The target was MDETTYYQHAKAAFRKVEEALDALGNDAVDFERAGDVLTITFPGGKKCVLNTQRPTRQLWLAADAKGWHFVLDASTGLWVDEKGTGVELYAQMSEIVRAHVGSPLSY

This is the iron-sulfur cluster assembly protein CyaY from a Myxococcales bacterium, a member of the frataxin family, possibly shown as a single domain. The site lay mostly on its β-strands, from Glu32 to Gln53 and from Gln58 to His69, with a short helical stretch at Arg54 to Thr56 and a loop at Glu82 and Lys83. Its chemistry was mixed: Glu32 and Asp36 were acidic, Lys46, Lys47, Lys66 and Lys83 were basic, and Val49, Pro55, Trp60 and Ala62 offered nonpolar surface. Structures and binding effects alike were calculated here; none was measured in the laboratory.

The first incumbent was an 80-residue minibinder: PPPDDAFEYMMEILQELMQKLVEVAKENGEINPETLRVLKLILLRIAPIFVKKFNLSDEDYEIIVEMVKQFFEQLEEEVQ

Two of its helices met the target. On helix 1, Phe7 and Met11 lay against target Val49, Gln15 and Gln19 hydrogen-bonded around target Thr52, and Asp5 and Glu8 sat near target Glu32, which shares their negative charge. On helix 3, Asp60 and Glu62 formed salt bridges with target Lys47 and Lys46, Ile63 covered target Val49 and Ala62, and Gln70 and Phe71 reached target Trp60.

The first mutant combined aspartate 5 to glutamate with glutamate 59 to tyrosine. It was annotated as affinity-lowering by prediction, and the incumbent stayed. Asp5 had faced target Glu32, and Glu59 had rested on target Gly45 and Lys46. The mutant's modelled placement was not dependable, so its new contacts could not be read. Glutamate 5 kept the negative charge beside Glu32, so no relief was to be expected there.

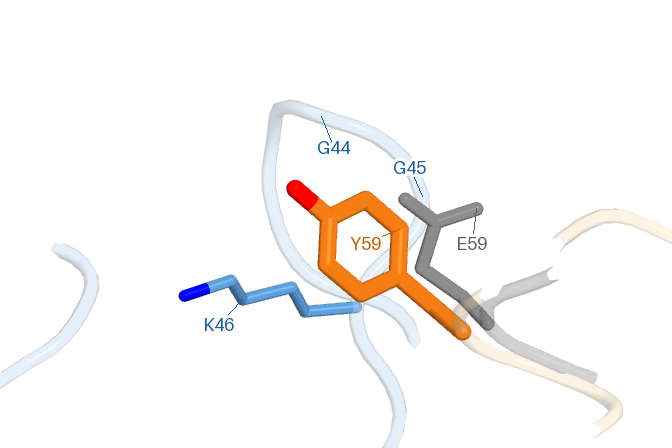
Close-up of glutamate 59 to tyrosine near target Gly44, Gly45 and Lys46, with the old side chain gray, the new one orange and the target blue. In every panel, a dashed line is a polar contact in that particular model; the text follows the consensus of the predictions, so the two can differ.

The next mutant carried proline 3 to glutamate and glutamate 66 to threonine. Applied to this binder, the pair was predicted to be beneficial, and it became the incumbent. Residue 3 had no steady contact before or after. Glu66 had touched target Lys66 and hydrogen-bonded to the backbone of target Gly67; Thr66 gave up that bond but rested on target Ala65 and Lys66. The smaller side chain may have allowed a closer fit.

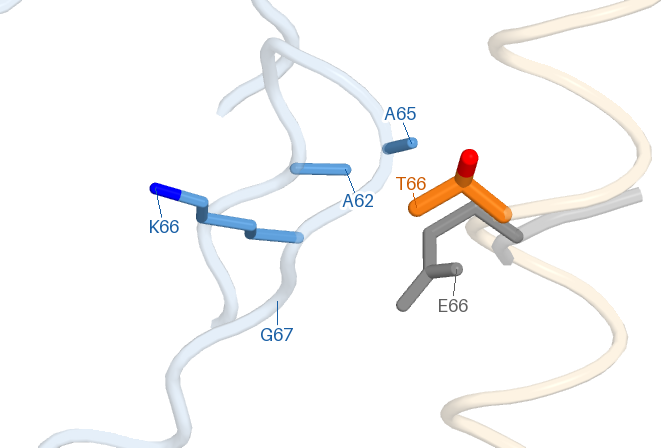
Close-up of glutamate 66 to threonine, with target Ala62, Ala65, Lys66 and Gly67.

Three replacements followed together: glutamate 62 to proline, glutamine 70 to phenylalanine and glutamate 78 to glutamine. In a word, the predicted result was worse, and by a large margin; the mutant was dropped. Glu62 had paired with target Lys46, Gln70 had lain on target Trp60 and Gly67 while bonding to the backbone of target Leu61, and Glu78 had only grazed target Thr56. No reliable arrangement emerged for the mutant. Phenylalanine's side chain cannot hydrogen-bond, which may have contributed.

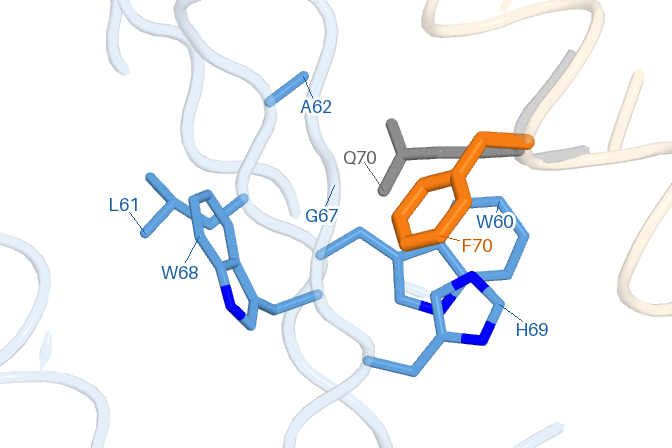
Close-up of glutamine 70 to phenylalanine, with target Trp60, Leu61, Ala62, Gly67, Trp68 and His69.

Isoleucine 63 to tryptophan was then paired with glutamate 78 to alanine. Relative to the incumbent, the pair greatly weakened the predicted association, and it was not kept. Ile63 had covered target Lys47, Val49 and Ala62, whereas Glu78 had little contact to lose. The model gave no trustworthy new contacts, but tryptophan is much larger than isoleucine and may not have fitted in its place.

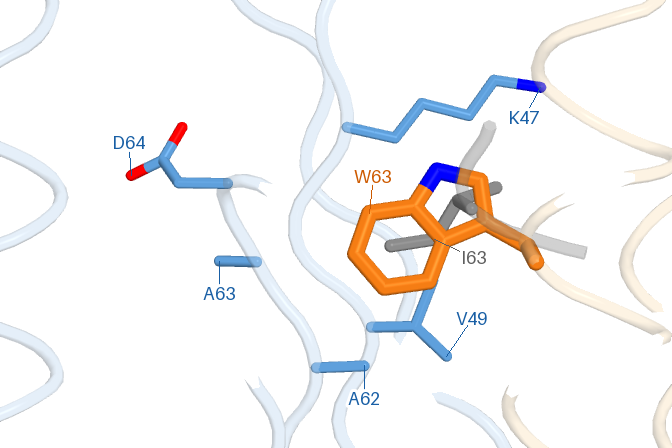
Close-up of isoleucine 63 to tryptophan, with target Lys47, Val49, Ala62, Ala63 and Asp64.

The mutant with phenylalanine 7 to leucine and glutamine 15 to asparagine was annotated as roughly affinity-preserving by prediction, and the incumbent stood. Leu7 kept contact with target Lys47 but lost target Thr39. Asn15 still touched target Val37 and Asn51, exchanging its bonds to target Thr52 for one to Asn51. Binder Gln19 gained hydrogen bonds to target Thr52 and Arg54, which may have offset the losses.

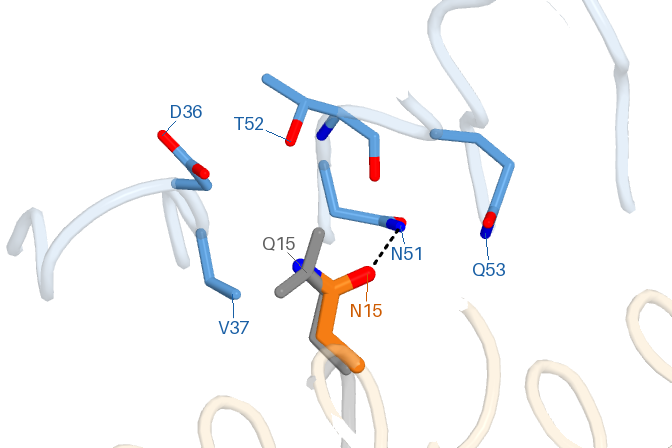
Close-up of glutamine 15 to asparagine, with target Asp36, Val37, Asn51, Thr52 and Gln53.

Glutamate 59 to arginine, aspartate 60 to asparagine and glutamate 62 to aspartate were tried together. Applied to this binder, they were predicted to be strongly detrimental, and none was carried forward. In the incumbent, Glu59 lay against target Gly45 and Lys46, while Asp60 and Glu62 held salt bridges with target Lys47 and Lys46. The mutant's own contacts were too uncertain to read. Arginine 59 placed a positive charge near target lysines, a plausible source of repulsion.

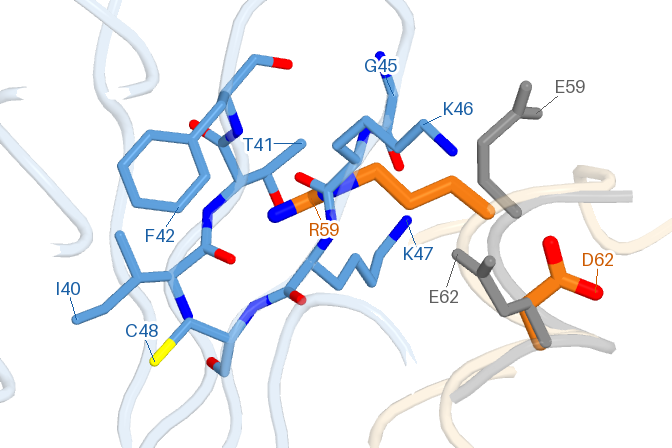
Close-up of glutamate 59 to arginine and glutamate 62 to aspartate, the variant laid onto the earlier pose, with target Ile40, Thr41, Phe42, Gly45, Lys46, Lys47 and Cys48.

Aspartate 5 to arginine came next, with glutamate 12 to methionine. The word for the predicted effect was worse, and the incumbent remained. Asp5 had been near target Glu32, and Glu12 had rested on target Ala34. The mutant's placement was unreliable. On charge alone, arginine should have suited Glu32, so the contacts did not explain the loss or show which replacement was responsible.

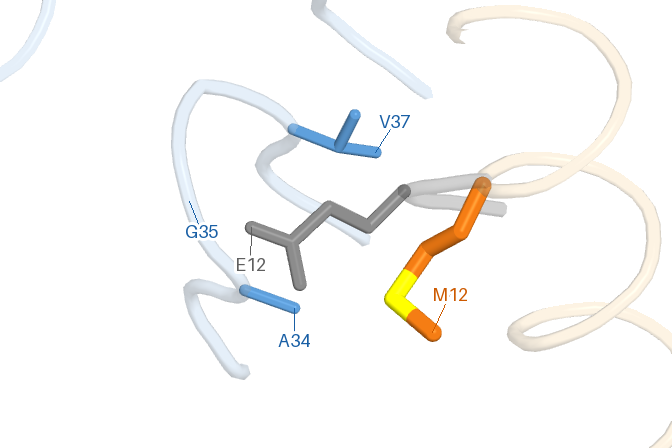
Close-up of glutamate 12 to methionine, with target Ala34, Gly35 and Val37.

Isoleucine 63 to leucine was combined with glutamine 70 to tyrosine. Relative to the incumbent, this mutant weakened the predicted association and was set aside. Leu63 kept all three of isoleucine's contacts, with target Lys47, Val49 and Ala62. Tyr70 touched target Lys66 and Gly67 but lost target Trp60 and the bond to the backbone of target Leu61. Those losses may have outweighed a new contact between binder Met18 and target Trp60.

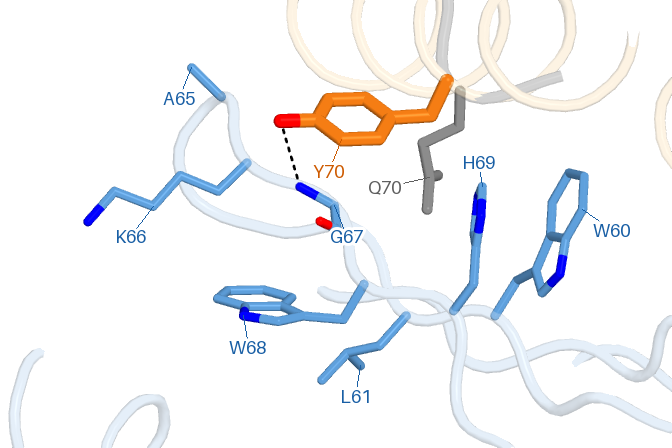
Close-up of glutamine 70 to tyrosine, with target Trp60, Leu61, Ala65, Lys66, Gly67, Trp68 and His69.

With phenylalanine 71 to histidine and glutamate 77 to aspartate, the mutant was annotated as about affinity-preserving by prediction and did not replace the incumbent. His71 kept its place on target Trp60 and added a hydrogen bond to target Gln53, perhaps because histidine is both aromatic and polar. Asp77 no longer approached target Glu82, and binder Gln74 lost its bond to target His69.

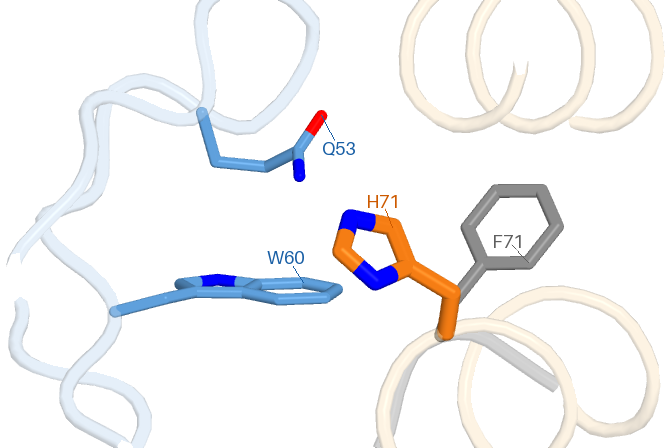
Close-up of phenylalanine 71 to histidine, with target Gln53 and Trp60.

The following mutant joined proline 1 to serine, aspartate 5 to arginine and glutamine 15 to asparagine. Applied to this binder, the set was predicted to be beneficial and became the incumbent. Ser1, like Pro1, had no steady contact. Arg5 turned a like-charge approach to target Glu32 into a salt bridge, a likely contributor. Asn15 bonded to target Asn51 instead of Thr52, while binder Gln19 gained bonds to Thr52.

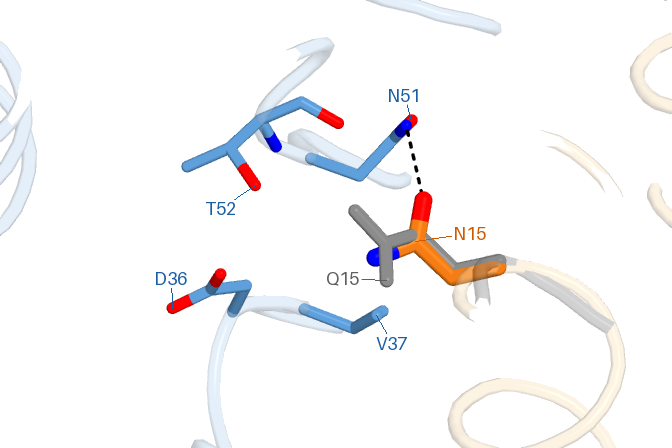
Close-up of glutamine 15 to asparagine, with target Asp36, Val37, Asn51 and Thr52.

Four replacements were then made at once: phenylalanine 7 to leucine, valine 22 to alanine, glutamate 62 to valine and glutamate 78 to aspartate. The one-word verdict was worse, by a wide predicted margin, and the incumbent stood. Phe7 had covered target Thr39 and Lys47, Val22 had met target Pro55, and Glu62 had paired with target Lys46. No dependable pose followed. Valine 62 could not have kept that salt bridge, though the loss cannot be assigned to it alone.

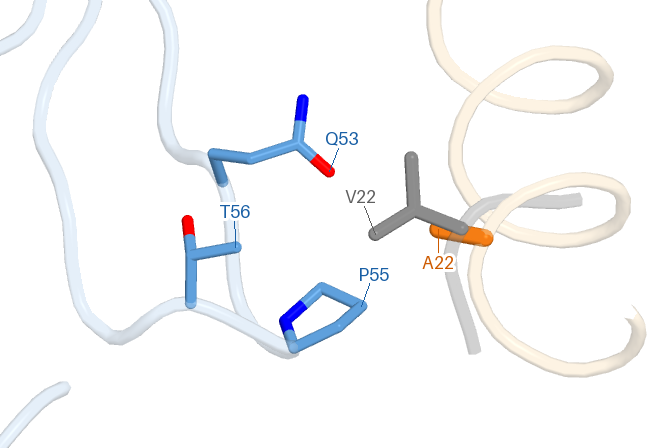
Close-up of valine 22 to alanine, the variant laid onto the earlier pose, with target Gln53, Pro55 and Thr56.

Arginine 5 to lysine accompanied glutamate 23 to arginine. Relative to the incumbent, the pair strengthened the predicted association and was carried forward. Lys5 lost the salt bridge with target Glu32 and made no steady contact. Arg23 stayed on target Pro55 and gained a salt bridge with target Glu3, whose opposite charge may have helped. Binder Gln70 also gained a bond to the backbone of target Trp68.

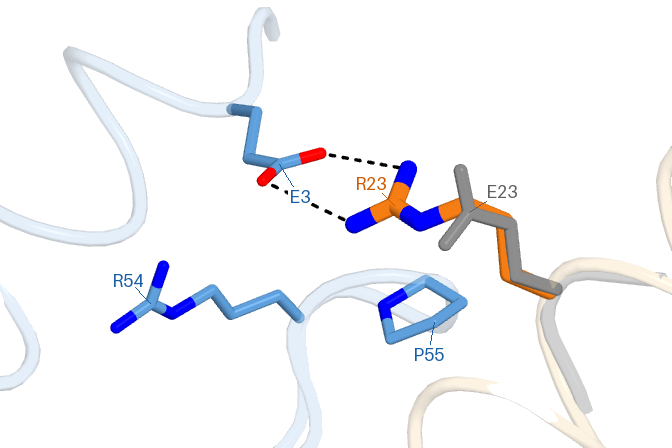
Close-up of glutamate 23 to arginine, with target Glu3, Arg54 and Pro55.

Glutamate 8 to alanine and glutamine 19 to asparagine formed the next mutant. It was annotated as affinity-enhancing by prediction and became the incumbent. Ala8 lost a hydrogen bond to target Thr39 and kept only marginal contact, but it also removed a negative charge from beside target Glu32, which may have helped. Asn19 kept its bonds to the backbone of target Thr52 and Arg54 and its contact with target Gln53 and Pro55. Binder Lys5 now lay against Glu32.

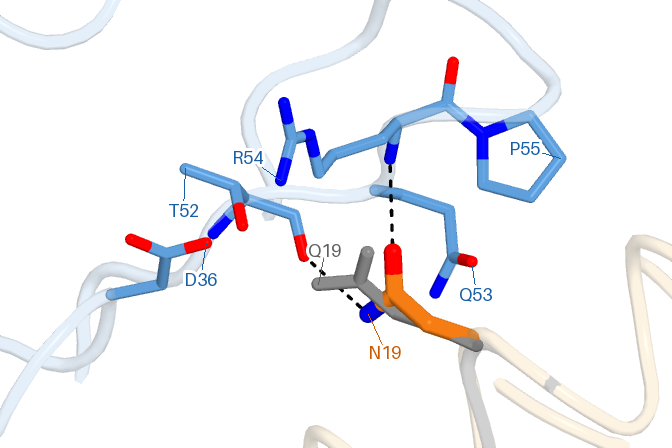
Close-up of glutamine 19 to asparagine, with target Asp36, Thr52, Gln53, Arg54 and Pro55.

Aspartate 4 to serine, asparagine 19 to threonine and aspartate 60 to threonine came together. Applied to this binder, they were predicted to be nearly neutral, and the incumbent was retained. Ser4 exchanged a like-charge approach to target Asp30 for a hydrogen bond. Thr19 bonded to target Gln53 but lost the backbone of Thr52 and Arg54, and Thr60 lost the salt bridge with target Lys47. Gains and losses may have balanced.

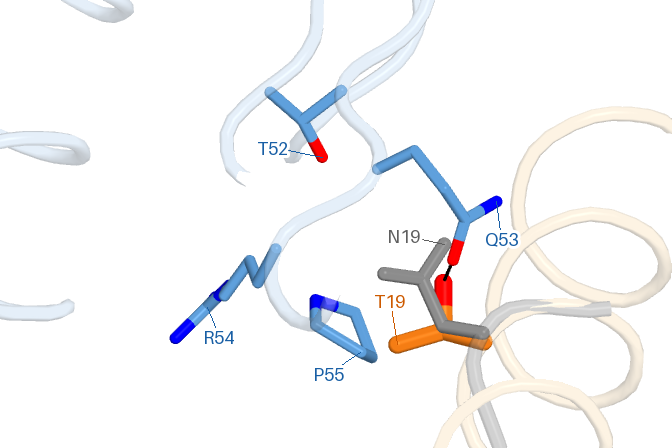
Close-up of asparagine 19 to threonine, with target Thr52, Gln53, Arg54 and Pro55.

Another mutant held phenylalanine 7 to isoleucine, alanine 8 to tryptophan, arginine 23 to isoleucine and isoleucine 63 to alanine. In a word it was worse, far worse by prediction, and it was discarded. Phe7 and Ile63 had both covered target Lys47, Ala8 had made only marginal contact, and Arg23 had paired with target Glu3. The new pose was unreliable. Alanine 63 offered less nonpolar surface than isoleucine, one possible factor among four.

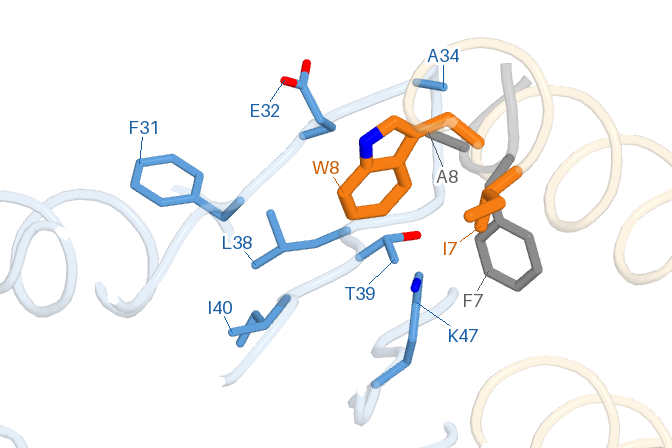
Close-up of alanine 8 to tryptophan and phenylalanine 7 to isoleucine, the variant laid onto the earlier pose, with target Phe31, Glu32, Ala34, Leu38, Thr39, Ile40 and Lys47.

Aspartate 4 to asparagine was joined by methionine 11 to leucine. Relative to the incumbent, the pair strengthened the predicted association and was carried forward. Asn4 hydrogen-bonded to target Asp30 and touched target Thr41; losing the like charge may have helped. Leu11 settled on target Val49, where Met11 had only grazed Val37. Binder Phe7 lost its contact with target Thr39.

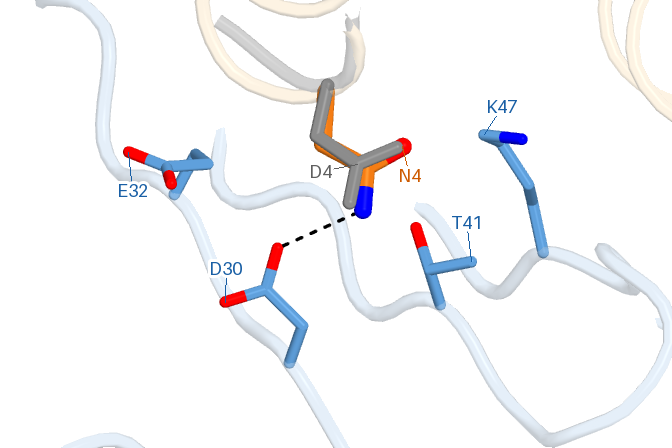
Close-up of aspartate 4 to asparagine, with target Asp30, Glu32, Thr41 and Lys47.

Methionine 18 to isoleucine, arginine 23 to proline, glutamate 77 to tryptophan and glutamate 78 to serine were combined. The mutant was annotated as affinity-enhancing by prediction and became the incumbent. Ile18 rested on target Pro55, while Pro23 gave up Arg23's contacts, including the salt bridge with target Glu3. Trp77 bonded to target Glu82 and covered Glu82 and Lys83, perhaps owing to its larger surface. Ser78 made no steady contact. The pose also shifted, bringing binder Ser1 and Asn4 into hydrogen bonds with target Glu32.

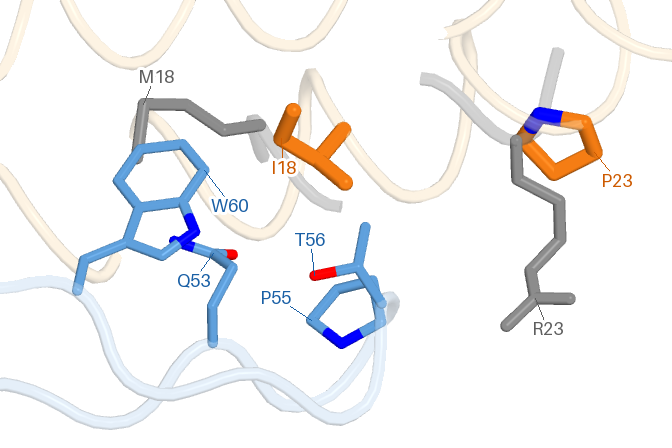
Close-up of methionine 18 to isoleucine and arginine 23 to proline, the old binder laid onto the new pose, with target Gln53, Pro55, Thr56 and Trp60.

Next came glutamate 3 to aspartate, glutamate 62 to valine, glutamine 70 to leucine and tryptophan 77 to histidine. Applied to this binder, they were predicted to be strongly detrimental, and the incumbent stayed. Asp3 lost target Lys47 and His77 lost target Glu82 and Lys83, while Val62 still touched target Ala65. Leu70 stayed on target Trp60 and kept its own backbone's bond to target His69, but its nonpolar side chain could not replace glutamine's bonds to the backbone of target Leu61 and Trp68.

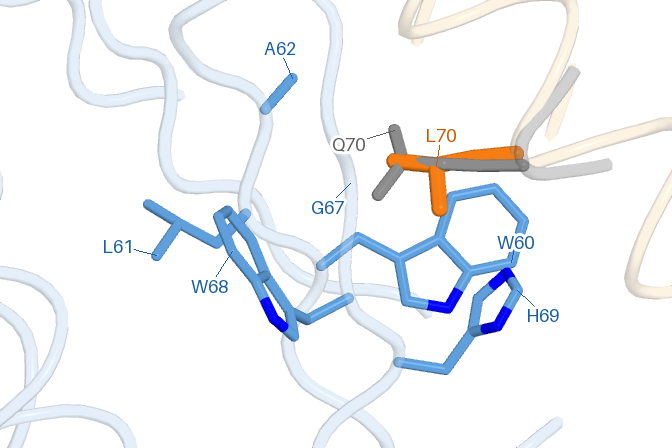
Close-up of glutamine 70 to leucine, with target Trp60, Leu61, Ala62, Gly67, Trp68 and His69.

The last mutant paired aspartate 60 to asparagine with glutamate 62 to lysine. The word was again worse, by a large predicted margin, and it was not adopted. Asn60 kept only a hydrogen bond to target Lys47 in place of the salt bridge, and Lys62 lost target Ala65. The pose shifted, and binder Glu3 lost Lys47. Removing negative charge from a lysine-rich part of the target may explain some of the decline.

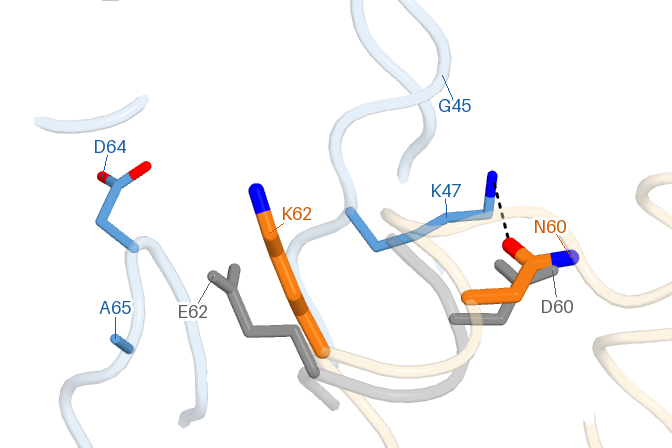
Close-up of aspartate 60 to asparagine and glutamate 62 to lysine, with target Gly45, Lys47, Asp64 and Ala65.

The incumbent left standing, with isoleucine 18, proline 23, tryptophan 77 and serine 78, was the best design overall and was predicted to bind far better than the start: SPENKAFAYMLEILNELINKLVPVAKENGEINPETLRVLKLILLRIAPIFVKKFNLSDEDYEIIVTMVKQFFEQLEWSVQ

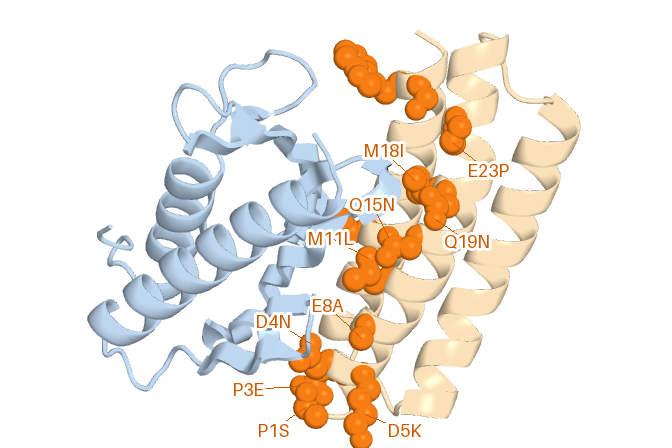
The whole final complex, with the target pale blue, the binder pale orange and the side chains that differ from the start shown as orange spheres.

Taken together, the predictions favored a binder that matched this target's charges region by region. Near target Asp30 and Glu32, they favored neutral or basic side chains: asparagine at 4, lysine at 5 and alanine at 8 all belonged to the final design, although arginine 5 appeared in both a weaker and a stronger mutant. Opposite target Lys46 and Lys47, acidic residues at 59, 60 and 62 seemed worth keeping. Every mutant altered at 59 or 62 fared worse, but always with other replacements, and threonine 60 was tolerated in one combination.

Between these regions the target seemed to want well-fitted nonpolar side chains. Isoleucine at 63 outlasted tryptophan, leucine and alanine, though none was tested alone. Phenylalanine at 7, leucine at 11 and isoleucine at 18 served the surface from target Thr39 to Pro55, with leucine 7 tolerated once. Near target Trp60, an aromatic residue at 71 was favored, and glutamine at 70 combined contact with hydrogen bonds that phenylalanine, tyrosine and leucine did not reproduce. Threonine at 66 and tryptophan at 77 entered with favorable combinations. The things to avoid, on these predictions, were acidic side chains facing target Glu32, loss of negative charge beside the lysines, and changes of size or polarity at 63 and 70.